Client: A tryptophan sits on a strand in my target site, on the DUF1697 domain-containing protein from Erysipelothrix aquatica.

The target sequence is: MTHYVAFLRGINIGGKNIIAMKALKEAFETSGFREVQTYINSGNVIFRTEETDEIHLIGKIEALIQVSFSLTIPVTIRSYENLIRIVQEAPEWWGTKDKSTYHNALFVIEPLTPQDVQDILGPHKEAIETMVIGDGLIYWSCDLASFNKTVGSKLASSKANHGVTVRTANTVKKIIALVERADQKR

My starting minibinder, 69 residues long, is: MDEDKVSPEELARLMKELRAALEKYGATDEQKDSGMELVFNHPSEFLDYEGDGDKAFKKFLSEYARFRQ

Modelled complex:
């Protein structure tokens, strides 16, 4: 049995793609996923399954969303072990406490790769931001005061936008803590 | 499927204003993360506030409360 997190892209915004978190949890449970938890309305779903084929899991989750909500929502997933490694292998500057910096995980949605996204954005501006390619993501931190000048800020208007789901470093760490609590209760 | 076409300057202003409003109103860490993620992923949905961080915060709070249940 493996824990995964599903990252849903573009739900609950501006009256579009409306999905209540309780209904999302129930849809996952009805589809046979176990120990389902949702975290915040940006669409983070923790679940447990025996299935290990991640491409098949993504397809199953996208299908259950279409059946339950009549919405086409891009989904990517990460195993709990992969998320642990993502945080452990993160650069030292990523996810630090300084309020003047903004720390993100740019989770890449197949068929794009992290290298594809980096190529579209171009090289980062070392004076105000840092990007490092990791396993299925780009670690991105920037000086918040210089945000508008960063390469990372161009993601929203770029060709890569639909192939990336952005989460804060804090969100990633909170998800890990939630899975750890679930494991302790078992 | 909608593509957001917001300049980096507009995005930075929206992010700064929402962050300031979230701090002013004592938002939880969860609300801060959700707000920043929603604005970054879909900034065009917040443009109607014309640089008014309190209005952006009220829109976020209204949507956040509606969907958490």
């Amino acid at each position: 049995m493996t824990h995964y997190v599903a990252f849903l892209r573009g739900i609950n915004i501006g009256g579009k793609n409306i999905i209540a978190m309780k209904a999302l949890k129930e849809a996952f449970e009805t589809s046979g996923f176990r120990e389902v938890q949702t975290y915040i309305n940006s669409g983070n779903v923790i679940f447990r399954t025996e299935e290990t084929d991640e491409i098949h899991l993504i397809g199953k989750i996208e299908a259950l969303i279409q059946v339950s909500f009549s919405l086409t929502i891009p989904v990517t997933i990460r195993s709990y072990e992969n998320l642990i490694r993502i945080v452990q292998e993160a650069p030292e500057w990523w996810g630090t406490k300084d309020k003047s910096t903004y720390h993100n995980a740019l989770f890449v949605i197949e068929p794009l790769t992290p290298q594809d996204v980096q190529d579209i954005l171009g090289p980062h501006k070392e004076a105000i931001e840092t990007m490092v390619i990791g396993d299925g993501l780009i670690y991105w931190s920037c000086d918040l005061a210089s945000f508008n000048k960063t390469v990372g800020s161009k993601l929203a208007s770029s060709k890569a936008n639909h192939g990336v789901t952005v989460r804060t470093a804090n969100t990633v760490k909170k998800i890990i803590a939630l899975v750890e609590r679930a494991d302790q209760k078992r | 499927m909608d593509e957001d076409k917001v300049s980096p300057e507009e995005l930075a202003r929206l992010m700064k204003e929402l962050r300031a409003a979230l701090e002013k109103y004592g938002a939880t860490d969860e609300q801060k993360d959700s707000g920043m993620e929603l604005v970054f992923n879909h900034p065009s949905e917040f443009l109607d506030y014309e640089g008014d961080g309190d209005k952006a915060f009220k829109k976020f709070l209204s949507e956040y409360a509606r969907f958490r249940q």

Consultant: That is target W140, part of a hydrophobic patch with Y102, F147 and V166. Binder helices 1 and 2 cover it, and helix 2 also hydrogen-bonds to target T168 and T171. All structures and outcomes here are computed estimates, with nothing measured.

Client: What does F to M at position 40, in binder helix 2, do?

Consultant: Predicted affinity rises sharply, making this candidate the running best. Methionine keeps the ring's contacts with target W140 and V166 but loses F147, while the binder's N-terminus picks up target S157, S158 and N161. A flexible side chain may fit this patch more easily than a rigid ring.

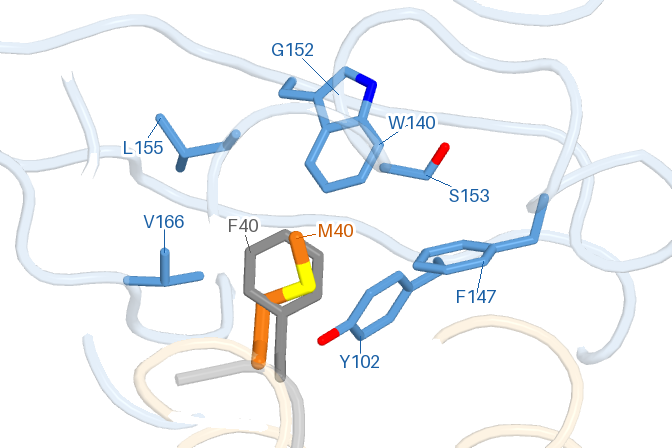
F to M at position 40 near target W140, F147 and V166, with the old side chain gray, the new orange and target residues blue. Dashes in these pictures mark polar contacts in a single prediction; some don't hold up in repeat predictions, and the text doesn't count them.

Client: And M to F at position 36, a turn earlier?

Consultant: It scores below the running best. The ring keeps target Y102 and adds N104 and T168, but the new N-terminal contacts disappear. Its bulk may shift how the binder sits.

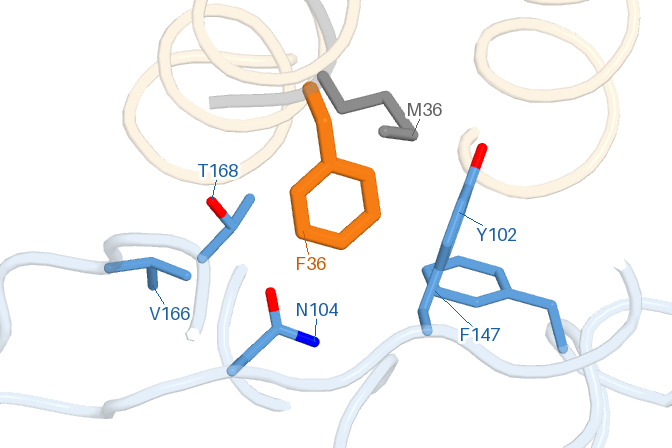
M to F at position 36, with target Y102, N104 and T168.

Client: What about D to E at position 29, also in helix 2?

Consultant: The prediction is essentially unchanged, so D29 stays. Both acids only graze target N170, and the longer one merely brushes K174 as well.

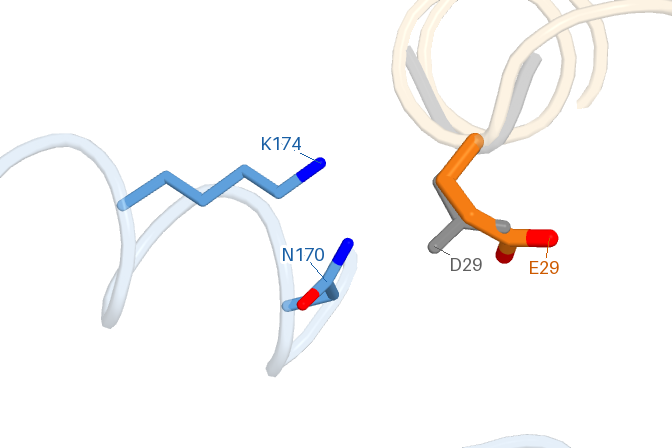
D to E at position 29, with target N170 and K174.

Client: Suppose D to N at position 33 comes with E to D at position 63, in helix 4?

Consultant: That is a predicted loss. Binder N33 still rests against target T168 but lacks the aspartate's hydrogen bonds to T168 and N170. The shorter D63 loses a bond to the backbone of target G15. Either could be responsible.

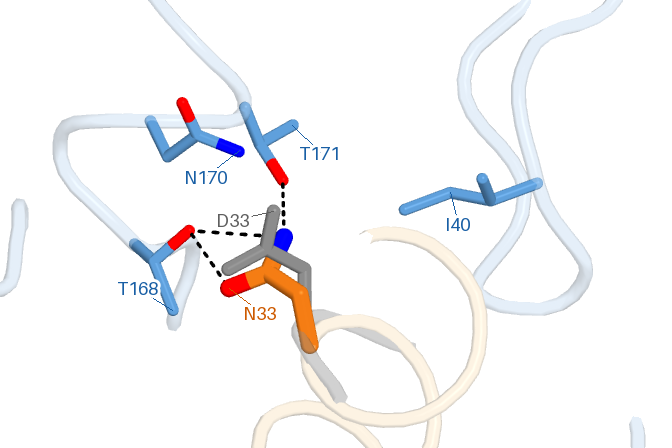
D to N at position 33, with target T168 and N170.

Client: How about E to L at position 23, M to Q at position 36 and F to M at position 60, in helices 1, 2 and 4?

Consultant: Predicted affinity falls steeply. The candidate cannot be placed reliably, so its contacts are unknown. Binder E23 and F60 only skim the target, whereas M36 lies against target Y102. Polar glutamine might suit that ring less, but the edits cannot be separated.

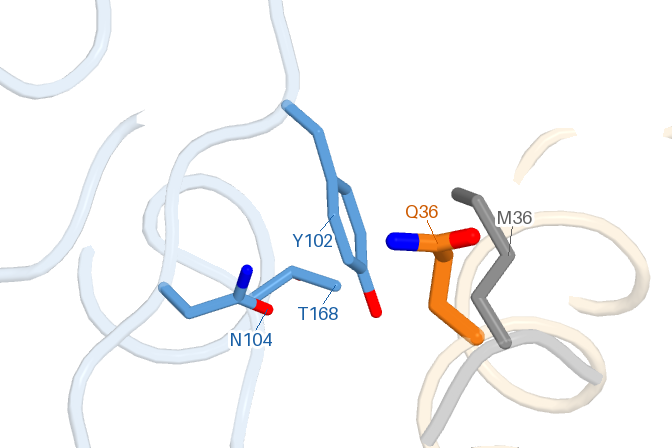
M to Q at position 36, overlaid on the earlier pose, with target Y102, N104 and T168.

Client: And D to V at position 4, in the N-terminal loop, with D to S at position 33?

Consultant: The pair comes out behind in the prediction. Binder V4 loses a backbone hydrogen bond to target A156, and its neighbors let go of S157, S158 and N161. Serine keeps the bond to target T168 but not N170, perhaps for lack of reach.

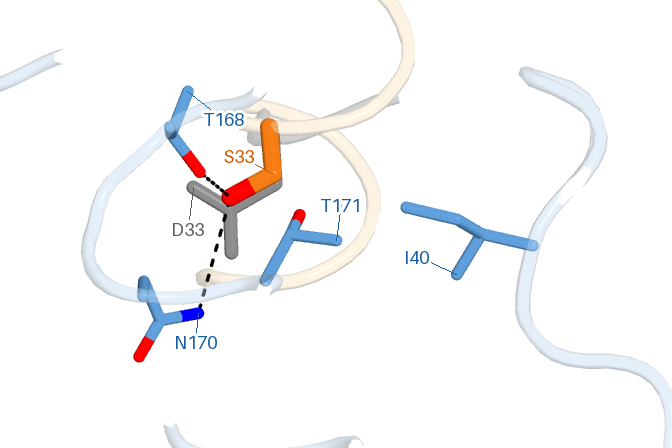
D to S at position 33, with target T168 and N170.

Client: What happens with K to F at position 16, in helix 1?

Consultant: It is computed to be unfavorable. Neither side chain holds a target contact, so the effect is probably indirect. Binder P8 gains target N148, while D2 and E3 lose their contacts.

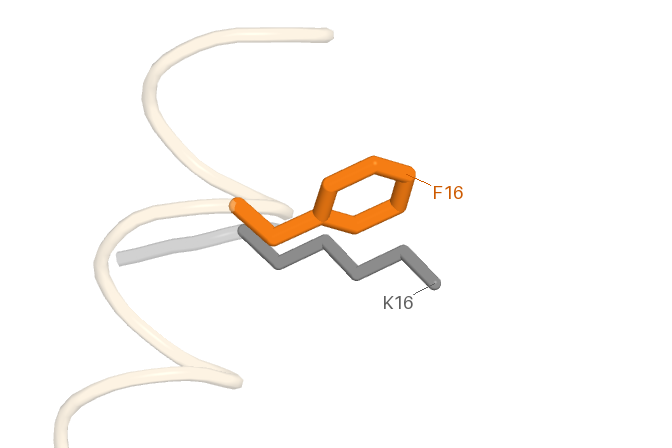
K to F at position 16, with no target residue close enough to draw.

Client: Take S to A at position 34, E to V at position 45 and R to L at position 66, in helices 2, 3 and 4.

Consultant: That brings a predicted gain, and all three join M40 in the running best. Alanine stays against target I40 but gives up a hydrogen bond to N41. Valine gives up a salt bridge with target K16 and lies against I13 and G14, while leucine makes no lasting contact. Nonpolar packing may suit that target loop, though no single edit can take the credit.

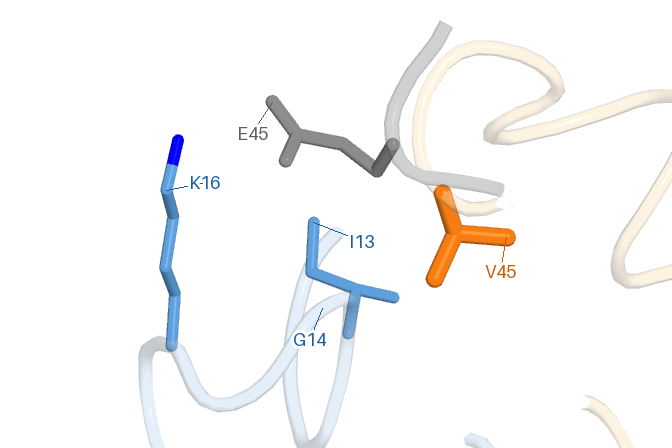
E to V at position 45, with target I13, G14 and K16.

Client: What of D to S at position 33, M to W at position 40 and R to F at position 68, in helix 4?

Consultant: The candidate scores far below the running best. Serine adds a hydrogen bond to target N170, tryptophan adds L155 to methionine's contacts, and phenylalanine reaches I40. These additions do not explain the drop, though crowding by tryptophan would fit methionine's earlier advantage over phenylalanine.

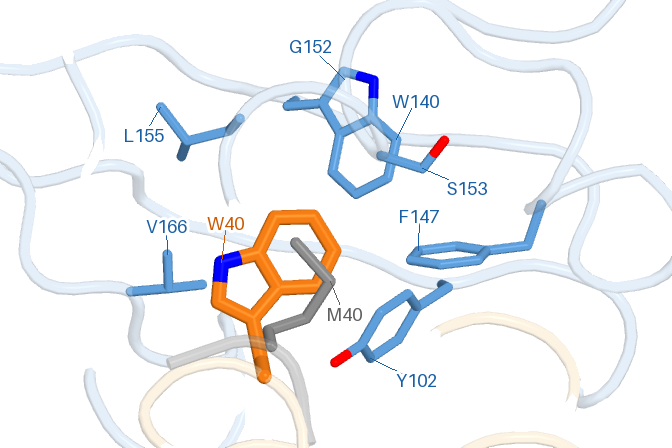
M to W at position 40, with target W140, F147, L155 and V166.

Client: And E to I at position 63 with F to W at position 67, both in helix 4?

Consultant: This pair comes out ahead in the prediction and is carried forward. Isoleucine trades hydrogen bonds to the backbone of target G14 and G15 for packing across I13 and G14. Binder F67 has no stable contact by this stage, whereas tryptophan covers target N12, I40 and N41 and bonds to the N12 backbone. Its broad ring and NH donor plausibly help, although neither edit appears alone.

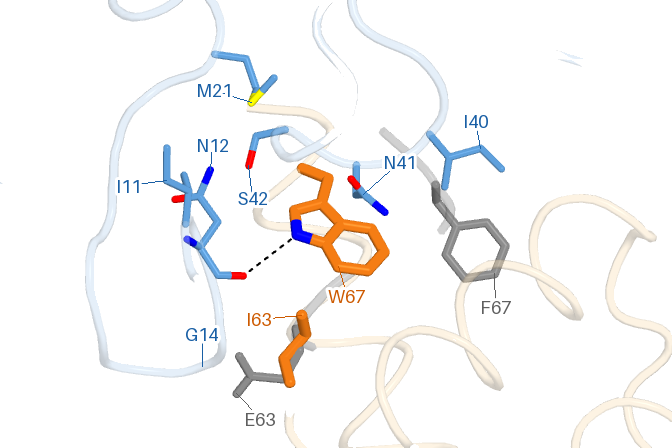
F to W at position 67 and E to I at position 63, with the old binder overlaid on the new pose, near target N12, G14, I40 and N41.

Client: How do K to F at position 16, L to M at position 18 and M to F at position 36 fare together?

Consultant: Predicted affinity falls. The two helix 1 positions have no consistent target contact before or after. Binder F36 adds target N104 and F147, while binder L11 loses F147. The result matches the loss with F36 alone.

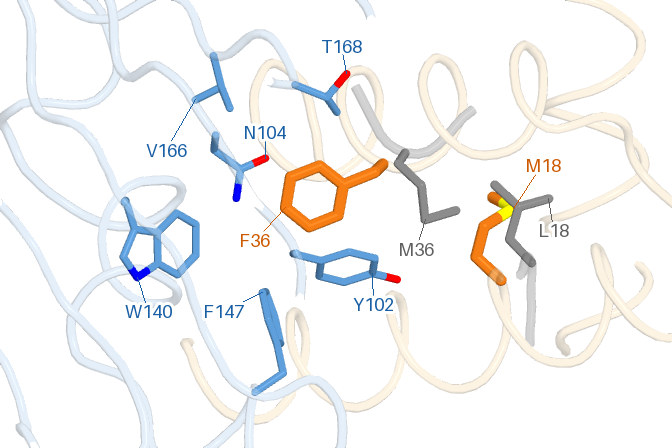
M to F at position 36 and L to M at position 18, with target Y102, N104 and F147.

Client: What about K to E at position 5, in the opening loop, P to I at position 8, in helix 1, and M to F at position 36?

Consultant: The predicted loss is large. Glutamate loses a faint touch on target S157, and isoleucine meets K154 as proline does. The ring spreads onto target N104, W140 and F147, while binder A12 and M15 lose F147 and Y102 respectively. It may be displacing helix 1.

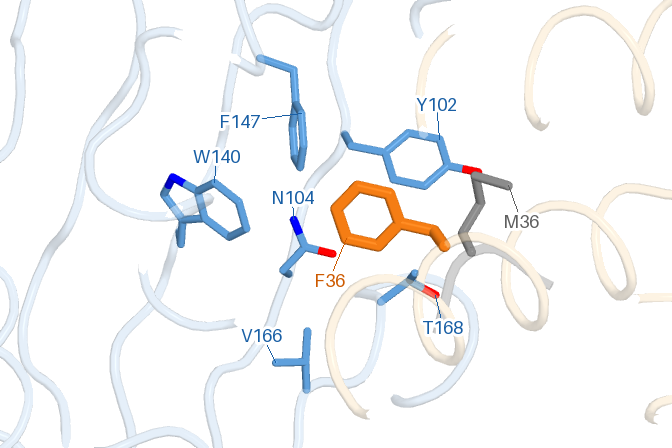
M to F at position 36, with target Y102, N104, W140 and F147.

Client: And P to K at position 8 with E to K at position 30, in helix 2?

Consultant: They are computed to be strongly unfavorable, and no dependable pose emerges. In the running best, P8 meets target K154, and E30 meets target Y39 and I40. Added positive charge near target K154 and K174 could be repelled, but that is conjecture.

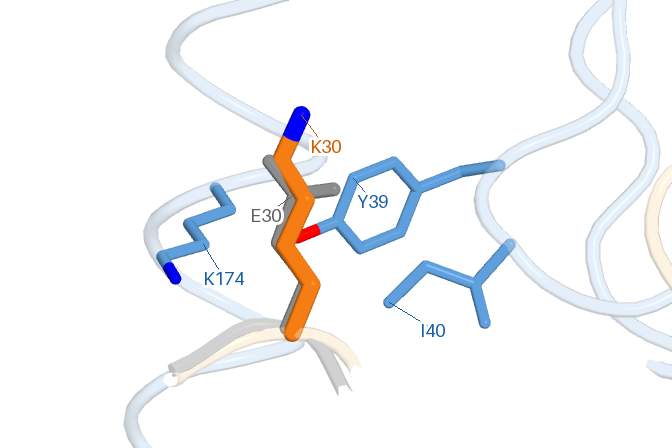
E to K at position 30, overlaid on the earlier pose, with target Y39, I40 and K174.

Client: Consider H to R at position 42, in the loop after helix 2, with W to H at position 67.

Consultant: That scores below the running best. Arginine keeps target I13 but brings a like charge close to R9. The smaller H67 keeps target N12 and N41, yet loses I40 and the backbone hydrogen bond. Both repulsion and reduced coverage could contribute.

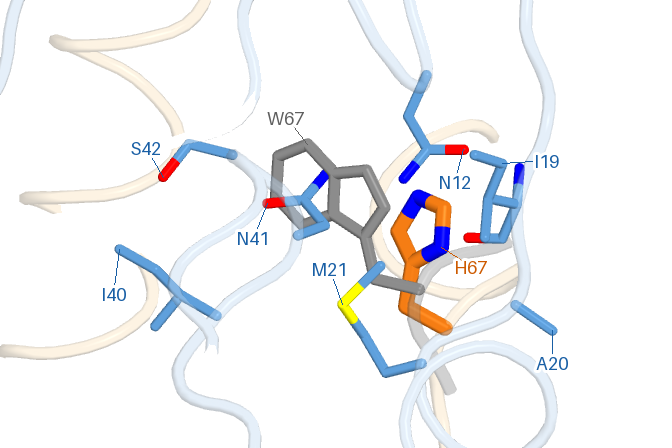
W to H at position 67, with target N12, I40 and N41.

Client: What follows from P to Q at position 8 and Q to I at position 69, the C-terminus?

Consultant: Predicted affinity falls a long way. Glutamine adds hydrogen bonds to target N148, T150 and S153, while isoleucine loses the backbone bond to M21, and binder Y64 leaves target I40. New polar contacts may not repay the cost of shedding water.

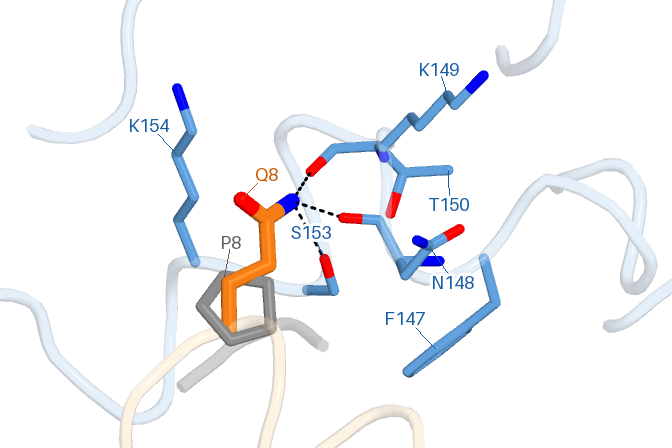
P to Q at position 8, with target N148, T150, S153 and K154.

Client: And E to I at position 30, H to M at position 42 and L to N at position 66?

Consultant: The candidate comes out behind in the prediction. Each position sheds a contact, with target Y39, R9 and N12 respectively, so thinner packing is a plausible cause.

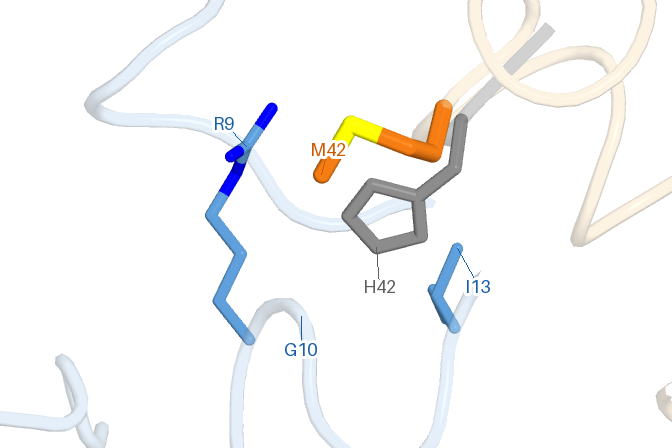
H to M at position 42, with target R9, G10 and I13.

Client: How about D to N at position 4, A to E at position 12, in helix 1, and E to M at position 37, in helix 2?

Consultant: It is a large predicted loss. Position 4 still only grazes the target, and E12 adds hydrogen bonds to target N148. Methionine preserves packing against target R167, T168 and T171 but loses glutamate's bonds to both threonines. That is a likely cause, though not an isolated one.

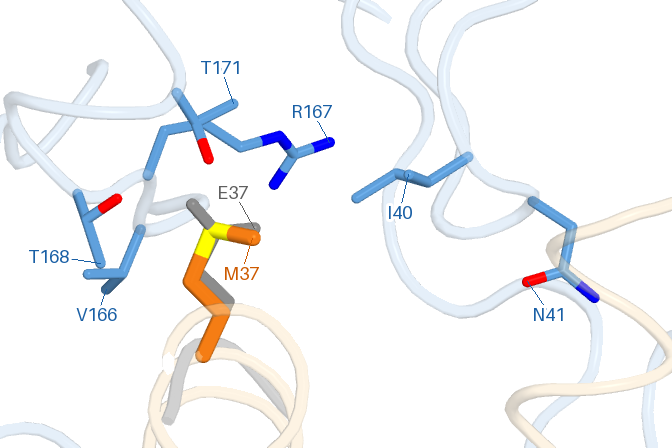
E to M at position 37, with target R167, T168 and T171.

Client: Which design is best overall?

Consultant: The one carrying A34, M40, V45, I63, L66 and W67, whose predicted affinity is far above the start's. Its sequence is: MDEDKVSPEELARLMKELRAALEKYGATDEQKDAGMELVMNHPSVFLDYEGDGDKAFKKFLSIYALWRQ

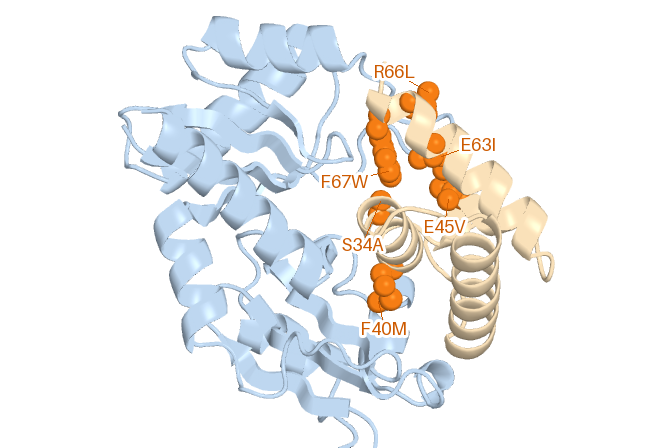
The final complex, with the target pale blue, the binder pale orange and side chains that differ from the start as orange spheres.

Client: So what does this target want from a binder?

Consultant: The predictions favor flexible methionines at binder positions 36 and 40, against the target's aromatic patch, and single edits support both. They also favor acids at 33 and 37, which bond to target T168, with E37 reaching T171 too. Around the target's N12 to G14 loop, they favor nonpolar side chains at binder positions 45 and 63, histidine at 42 and tryptophan at 67. These acid and loop preferences rest on combined edits, so they are less certain.

The predictions argue against aromatic rings at 36 and 40 and phenylalanine at 16, and more tentatively against replacing P8 or putting positive charge at 30 or 42. They appear to favor side chains that fit over ones that simply touch more of the target.